# Tuning a nanobody against HspQ

Our target is the heat shock protein HspQ from an Omnitrophica bacterium: MNGKKVSNFKFEVGQIIFHKRYKYRGVIFDRDPACKADESWYQKNQTQPDRKQPWYHVLVHDAAHTTYVAESNLEPDDTGEPVRHPILPRIFKSFVNNRYYHQSMN

Our starting binder is a 115-residue nanobody: EVQLVESGGGLVQAGESLRLSCAASGSIIGPSDVGWYRQPPGKQREGVAAIYYRDITYYAESVKGRFAISKANAKNTVYLQMNSLRPEDTAVYYCKVQINPPPYWGQGTQVTVSS

Co-folded model of the target and the binder:
């Protein structure tokens, strides 16, 4: 790895997290150093968290949808339980020590 | 407020094809999870197909190989190509778009497949 990171991520891809406001669990499947959603999408976000922090794509536990959420809205999951989502098996191959792993993209 | 309008439903014979369209009133199809659900007569609404972030697709087992979901971001439209239709595909079909809670739903379009 070289110095290509421009921000520190609190959470990793494959990590299970808890959304503090909407009270749901999920697993991170992608992340951005800053919010990449356009302004029209952001203006509809009820919490309107700072765009200049990390934002995460989350597979929502026991749901059919995903979310795009700011780091400040998240904390680590403390249940140790797996996540269920329709596309989770297409992204992650294994679950070890409370973390999901996928085959690396080539 | 986002509005979704489905079209393309109708009455067809078994084995025929239909293409459903769902037009959105804003530029939301690209960043959203988008999908099609259906409610057969007397049954609960069930998921049919979806496109997620990075174009990961999902299909219900009953429609795999027959239905194809797609989207055209420039047109703010989601499509469902339904081939080899069967009488059990008879249902009201709903478009769903989800950026955040709550999801947005269309009003539905009827598809009737006669034997």
């Amino acid at each position: 790895m070289n110095g290509k990171k421009v921000s520190n991520f609190k959470f990793e891809v494959g990590q299970i997290i808890f959304h503090k406001r909407y009270k749901y669990r999920g697993v991170i499947f992608d992340r951005d150093p800053a919010c990449k959603a356009d302004e029209s999408w952001y203006q509809k976000n009820q919490t309107q968290p700072d765009r200049k922090q990390p934002w995460y794509h989350v597979l929502v536990h026991d749901a059919a949808h995903t979310t795009y959420v700011a780091e400040s809205n998240l904390e680590p999951d403390d249940t140790g339980e797996p996540v269920r989502h329709p596309i989770l098996p297409r992204i992650f191959k294994s679950f070890v020590n409370n973390r999901y792993y996928h085959q690396s993209m080539n | 407020e986002v509005q979704l309008v489905e079209s393309g439903g109708g009455l067809v014979q078994a084995g025929e094809s239909l293409r459903l369209s769902c037009a959105a009133s804003g530029s939301i199809i690209g960043p959203s999870d988008v999908g099609w659900y259906r409610q057969p007569p007397g049954k609960q609404r069930e998921g049919v197909a979806a496109i997620y972030y990075r174009d990961i697709t999902y299909y219900a087992e009953s429609v795999k190989g027959r239905f194809a979901i797609s989207k055209a971001n420039a047109k703010n439209t989601v499509y469902l190509q339904m081939n080899s239709l069967r009488p059990e595909d008879t249902a009201v079909y709903y478009c769903k778009v989800q950026i955040n809670p709550p999801p947005y739903w269309g009003q539905g379009t009827q598809v009737t497949v006669s034997s």

Both chains are numbered sequentially, with no antibody numbering scheme. The structures are computed, so every effect on binding is a prediction rather than a measurement.

Let's look at the site. The nanobody's CDR2 loop lies against target strand residues F29, D30, H57 and T66, loop residues A64 and H85 to I87, and helix residues R90 and I91. From CDR1, binder D33 hydrogen-bonds to target T66, while CDR3 touches target H65 and W41. Each step mutates the best design so far, which we call the baseline.

## 1. R54S and Y58E

We begin in CDR2, where binder R54 grazes target F29 and D30, and binder Y58 rests on target P86. With R54S and Y58E, the nanobody is predicted to bind much worse, and no reliable pose emerges. Glutamate is probably a poor substitute for a ring lying against proline, but either mutation could be responsible.

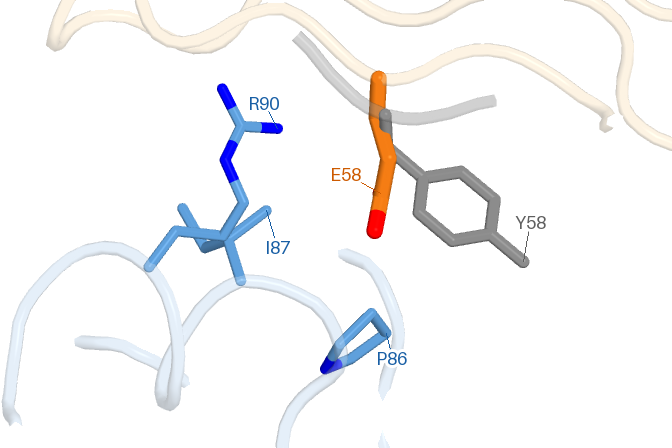
Y58E near target P86, I87 and R90, with the old side chain gray, the new one orange and target residues blue. Dashes in these pictures mark polar contacts in a single prediction; a bond that most other predictions lack is treated as absent in the text.

## 2. Y52W and Y53F

Binder Y52 hydrogen-bonds to the backbone of target A64 and contacts A64, T66, H85 and I87. Its neighbor Y53 lies against target F29, D30 and H57, hydrogen-bonding to D30. Under Y52W and Y53F, the modelled interface deteriorates sharply, leaving no trustworthy pose. Tryptophan may be too bulky here, and phenylalanine lacks the hydroxyl, though we cannot separate those effects.

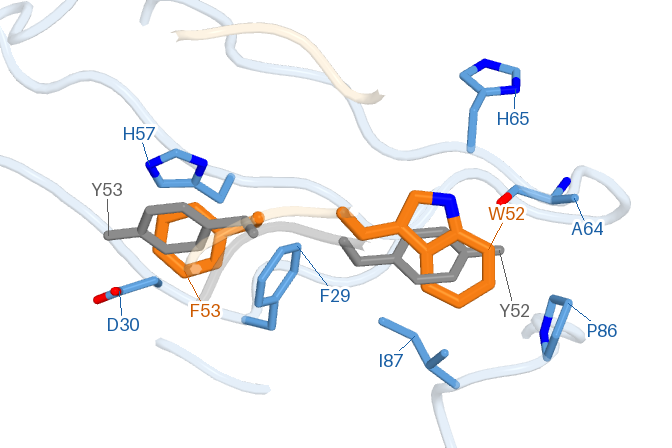
Y52W and Y53F among target F29, D30, H57, A64, H65, P86 and I87.

## 3. G30R

In CDR1, binder G30 has no consistent contact with the target. We make G30R, and predicted affinity increases, giving us a new baseline. The arginine only brushes target A37, D38 and W41. A positive charge near D38 could help, but such light contacts do not fully explain the gain.

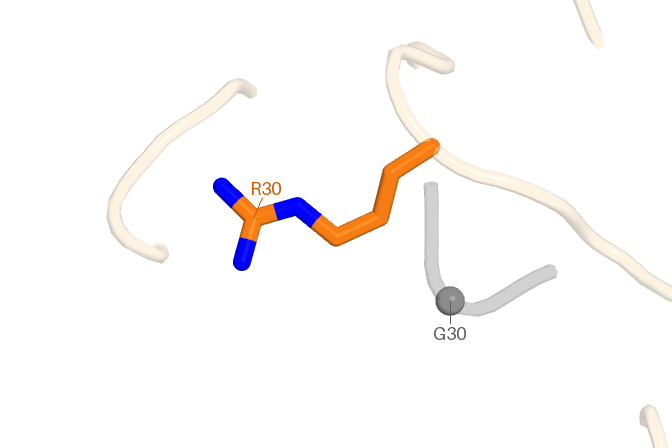
G30R, with the old binder laid onto the new pose and no target residue close enough to draw.

## 4. I56V

Binder I56, in CDR2, nestles against target I87 and I91. I56V shortens it by one carbon, and the variant is predicted to bind worse. Valine still touches I87 but no longer reaches I91, suggesting that this hydrophobic patch needs the longer side chain.

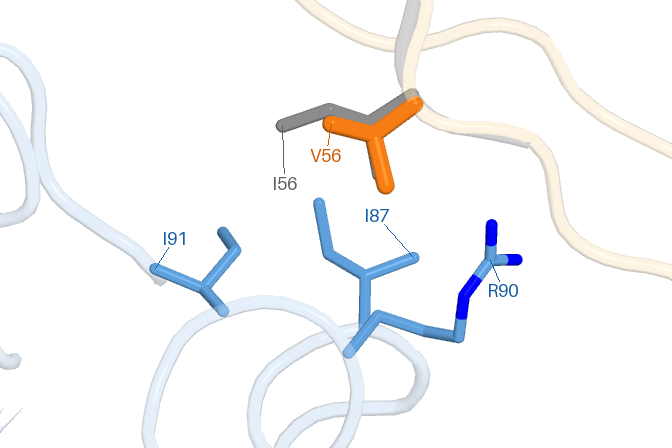
I56V beside target I87, R90 and I91.

## 5. Y53G

Y53G removes the binder ring that covers target F29, D30 and H57. Predicted affinity decreases steeply.

Glycine hardly touches those residues, and the pose shifts. Binder S27, P31 and I99 find new contacts with target D38, K36 and Y68, respectively. Meanwhile, binder I29 and P31 lose target W41, and binder Y52 loses target H85. The ring probably helps seat the whole nanobody.

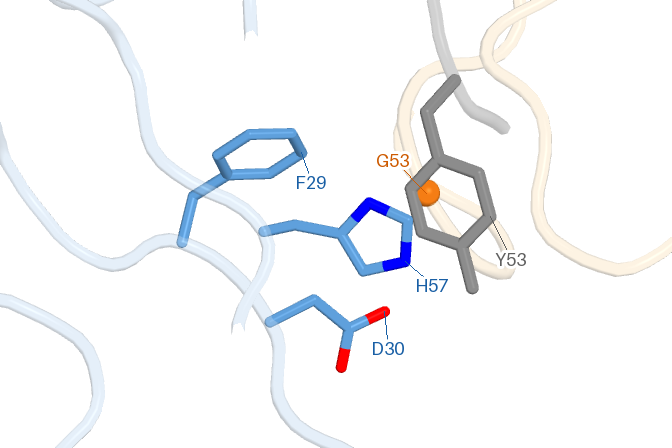
Y53G opposite target F29, D30 and H57.

## 6. P31V and I56S

Binder P31, in CDR1, sits against target W41 and Y68, while binder I56 meets target I87 and I91. Combining P31V and I56S gives a design predicted to bind far worse, with no dependable pose. Serine would offer that hydrophobic patch even less than valine did, and losing proline may loosen CDR1. Both could contribute.

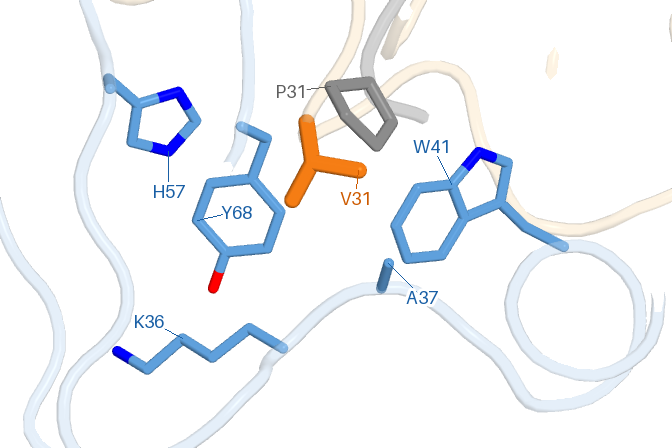
P31V near target K36, A37, W41, H57 and Y68.

## 7. Y53Q

We return to binder Y53, still lying on target F29, D30 and H57, and try Y53Q. The modelled interface deteriorates substantially. Glutamine keeps F29 and H57, while the contact with D30 passes to binder R54. Together with the glycine result, this suggests that a flat ring fits here better than a flexible or absent side chain.

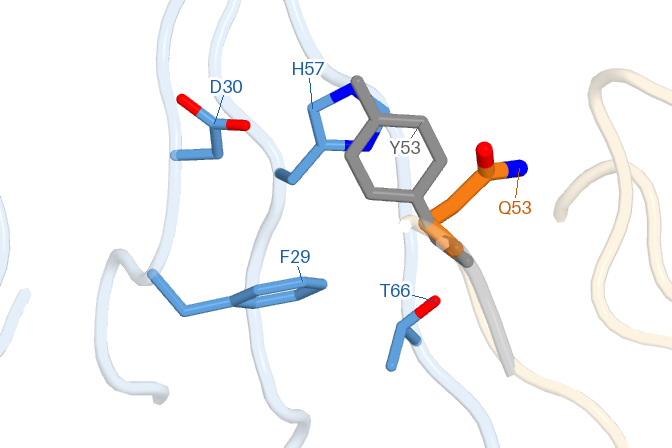
Y53Q with target F29, D30, H57 and T66.

## 8. P31F and Y52S

P31F replaces the binder proline touching target W41 and Y68. Y52S replaces the tyrosine that bonds to target A64 and also meets T66, H85 and I87. Predicted affinity decreases by a wide margin, and the pose becomes uncertain. Phenylalanine might crowd the first site, or serine might leave a gap at the second.

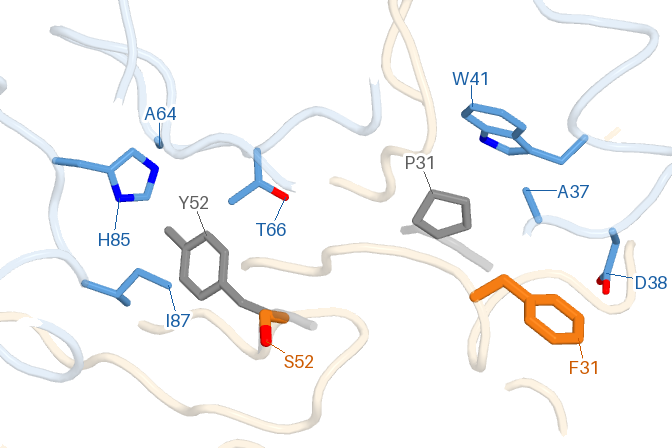
P31F and Y52S, with the variant laid onto the earlier design's pose, near target A37, D38, W41, A64, T66, H85 and I87.

## 9. Y53H and P101F

Binder Y53 covers target F29, D30 and H57, whereas binder P101, in CDR3, makes no regular contact. With Y53H and P101F, the modelled interface improves, and both enter the baseline.

Histidine retains the ring contacts and hydrogen-bonds to target D30 and H57. Phenylalanine reaches target Y22 and Y24. Next to it, binder N100 now touches target T67 and bonds to the backbone of Y68, and binder D33 gains packing against target T66. The polar ring and the added aromatic surface are both plausible contributors.

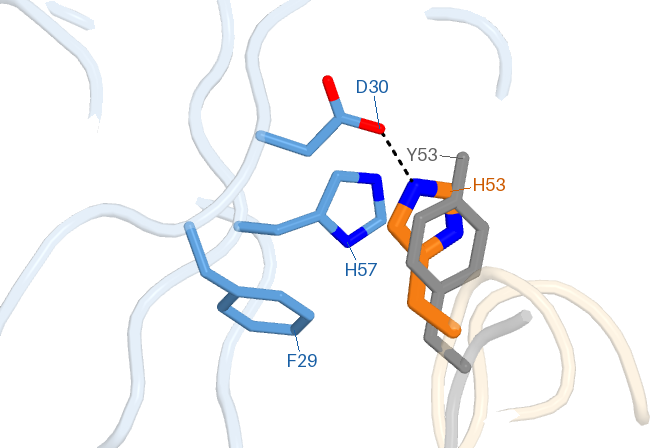
Y53H facing target F29, D30 and H57.

## 10. V34L and P102V

Neither binder V34 in CDR1 nor P102 in CDR3 maintains contact with the target. After V34L and P102V, the nanobody is predicted to bind better, so we carry both forward.

The new residues also stay off the target. Elsewhere, binder I28 gains target S40, binder Y58 gains target I87, and binder F101 trades target Y22 for H65. Binder Y52 loses target H85. The effect may be indirect, through the way the loops settle.

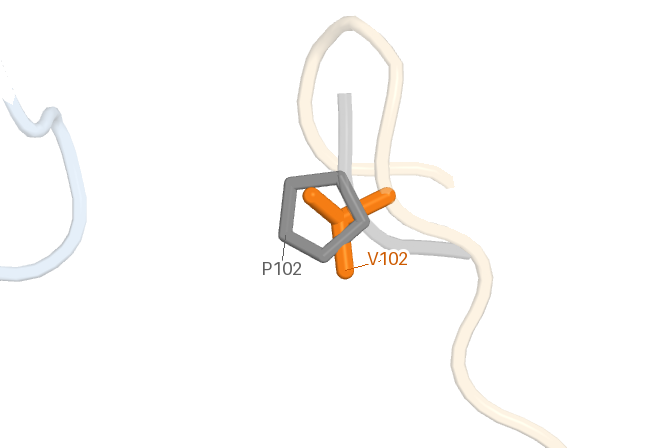
P102V, with no target residue close enough to draw.

## 11. Y52S and F101L

Binder Y52 now touches target T66 and I87 and keeps its bond to A64. Binder F101 lies against target Y24, V60, H65 and T67. When we introduce Y52S and F101L, the modelled interface deteriorates severely, with no credible pose. Each mutation removes a contacting ring. Y52S also featured in step 8, which makes it a suspect, although it is not isolated in either step.

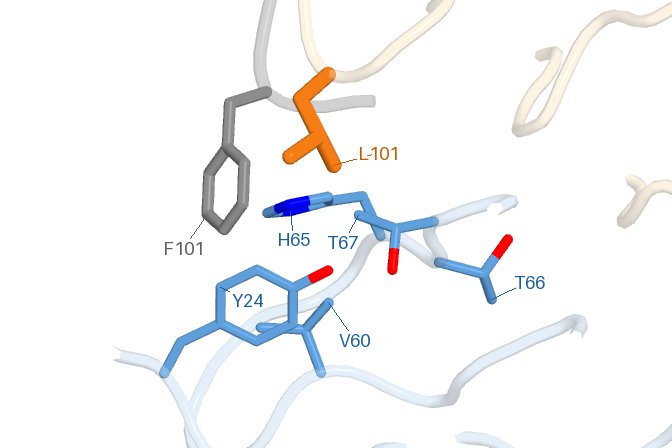
F101L, with the variant laid onto the earlier design's pose, beside target Y24, V60, H65, T66 and T67.

## 12. R54N and I99P

Binder R54 just skims target D30, and binder I99, in CDR3, leans on target W41 and K44. We test R54N with I99P, and predicted affinity decreases.

Asparagine hydrogen-bonds to D30. Proline still touches W41 and bonds to it through the backbone, but loses K44. Binder S32 also loses its hydrogen bond to W41, and binder F101 swaps target H65 for Y22. The new bonds apparently do not offset the losses.

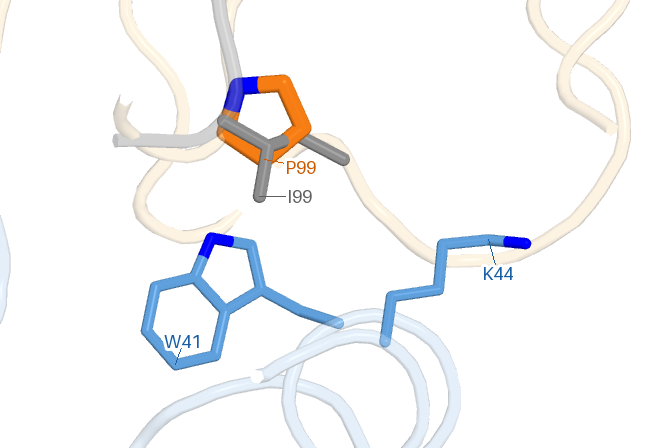
I99P next to target W41 and K44.

## 13. Y52F

Y52F removes only the hydroxyl from the binder tyrosine that bonds to target A64 and contacts T66 and I87. Predicted affinity is essentially unchanged, and the baseline stays. The hydrogen bond disappears while the packing remains, so the ring seems to supply most of this residue's value.

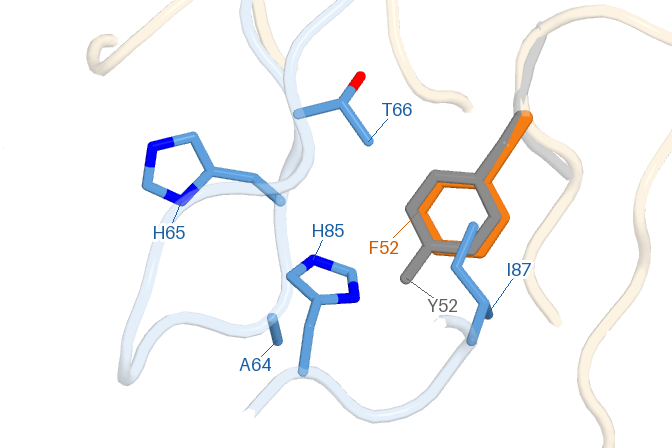
Y52F among target A64, H65, T66, H85 and I87.

## 14. I29F and H53Y

Binder I29, in CDR1, lightly touches target D38. Binder H53 lies on target F29 and hydrogen-bonds to D30 and H57. With I29F and H53Y, the design is predicted to bind about as well, and we keep the baseline.

The new phenylalanine's backbone bonds to D38. Tyrosine preserves the packing and the D30 bond, but not the H57 bond. Binder S27, S32 and I56 lose interactions with target D38, W41 and F29, respectively. Either ring seems acceptable at binder position 53, unless I29F masks a cost.

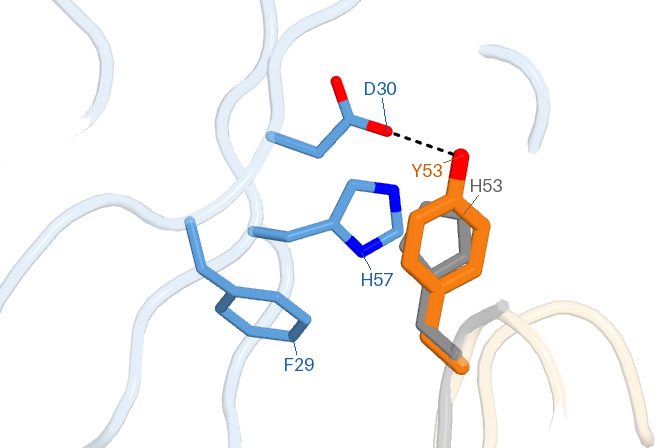
H53Y against target F29, D30 and H57.

## 15. P31G and H53Y

Binder P31 now fits against target A37, W41, H57 and Y68, and binder H53 bonds to target D30 and H57. Pairing P31G with H53Y, we find that the modelled interface deteriorates.

Glycine makes only glancing contact with W41 and Y68, and binder R30 loses its backbone bonds to target D38. Tyrosine again packs well and bonds to D30, but not H57. Since step 14 tolerates H53Y, the likelier cause is losing proline's packing and rigidity.

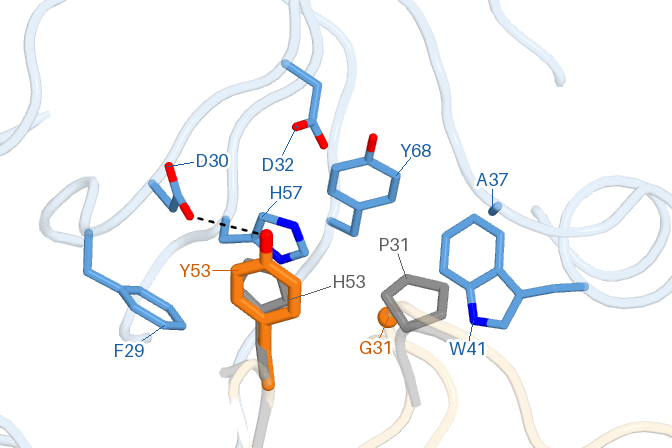
H53Y and P31G near target F29, D30, D32, A37, W41, H57 and Y68.

## 16. S27N

Binder S27, in CDR1, touches target D38 and shares a backbone hydrogen bond with W41. S27N leaves predicted affinity about level, so the baseline holds. Asparagine keeps the D38 contact without the W41 bond, suggesting that this bond contributes little.

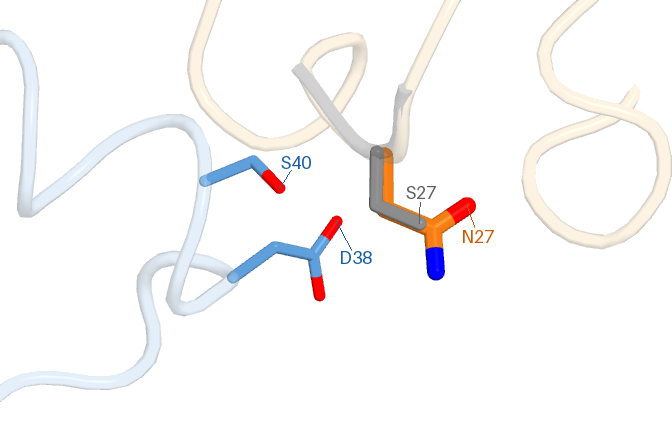
S27N beside target D38 and S40.

## What this target wants

The best design comes from step 10 and carries G30R, V34L, Y53H, P101F and P102V. It is predicted to bind far better than the start, with a confidently modelled interface.

Its sequence is: EVQLVESGGGLVQAGESLRLSCAASGSIIRPSDLGWYRQPPGKQREGVAAIYHRDITYYAESVKGRFAISKANAKNTVYLQMNSLRPEDTAVYYCKVQINFVPYWGQGTQVTVSS

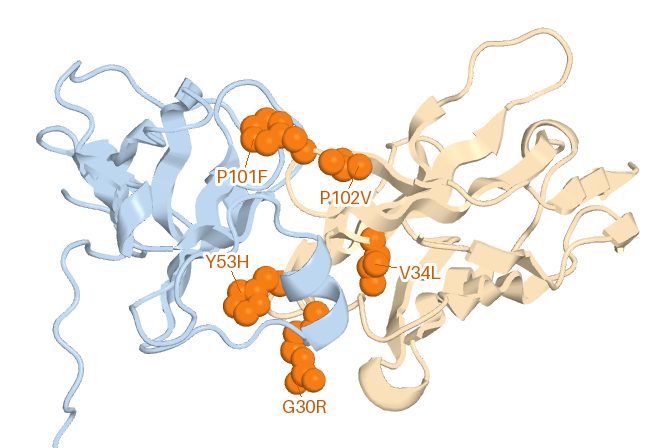
The whole final complex, with the target pale blue, the binder pale orange and side chains that differ from the start as orange spheres.

In CDR2, the predictions favor tyrosine or phenylalanine at binder position 52, against target T66 and I87, and histidine or tyrosine at 53, over target F29, D30 and H57. Isoleucine at binder position 56 spans target I87 and I91, while binder Y58 covers target P86 and I87.

In CDR1, they favor binder R30, which ends up forming a salt bridge and backbone bonds with target D38, and a compact, rigid P31 against target W41 and Y68. Binder D33, never varied, hydrogen-bonds to target T66.

In CDR3, the favored design sets hydrophobic I99 against target W41 and K44, polar N100 at the backbone of target Y68, and aromatic F101 on target Y24, V60, H65 and T67. The evidence for positions 31, 58, 99 and 101 comes from paired mutations, so it is less direct.

The predictions argue against removing the ring at binder position 53 or shortening 56. More tentatively, avoid serine at 52, replacing P31, and giving up packing just to add a hydrogen bond.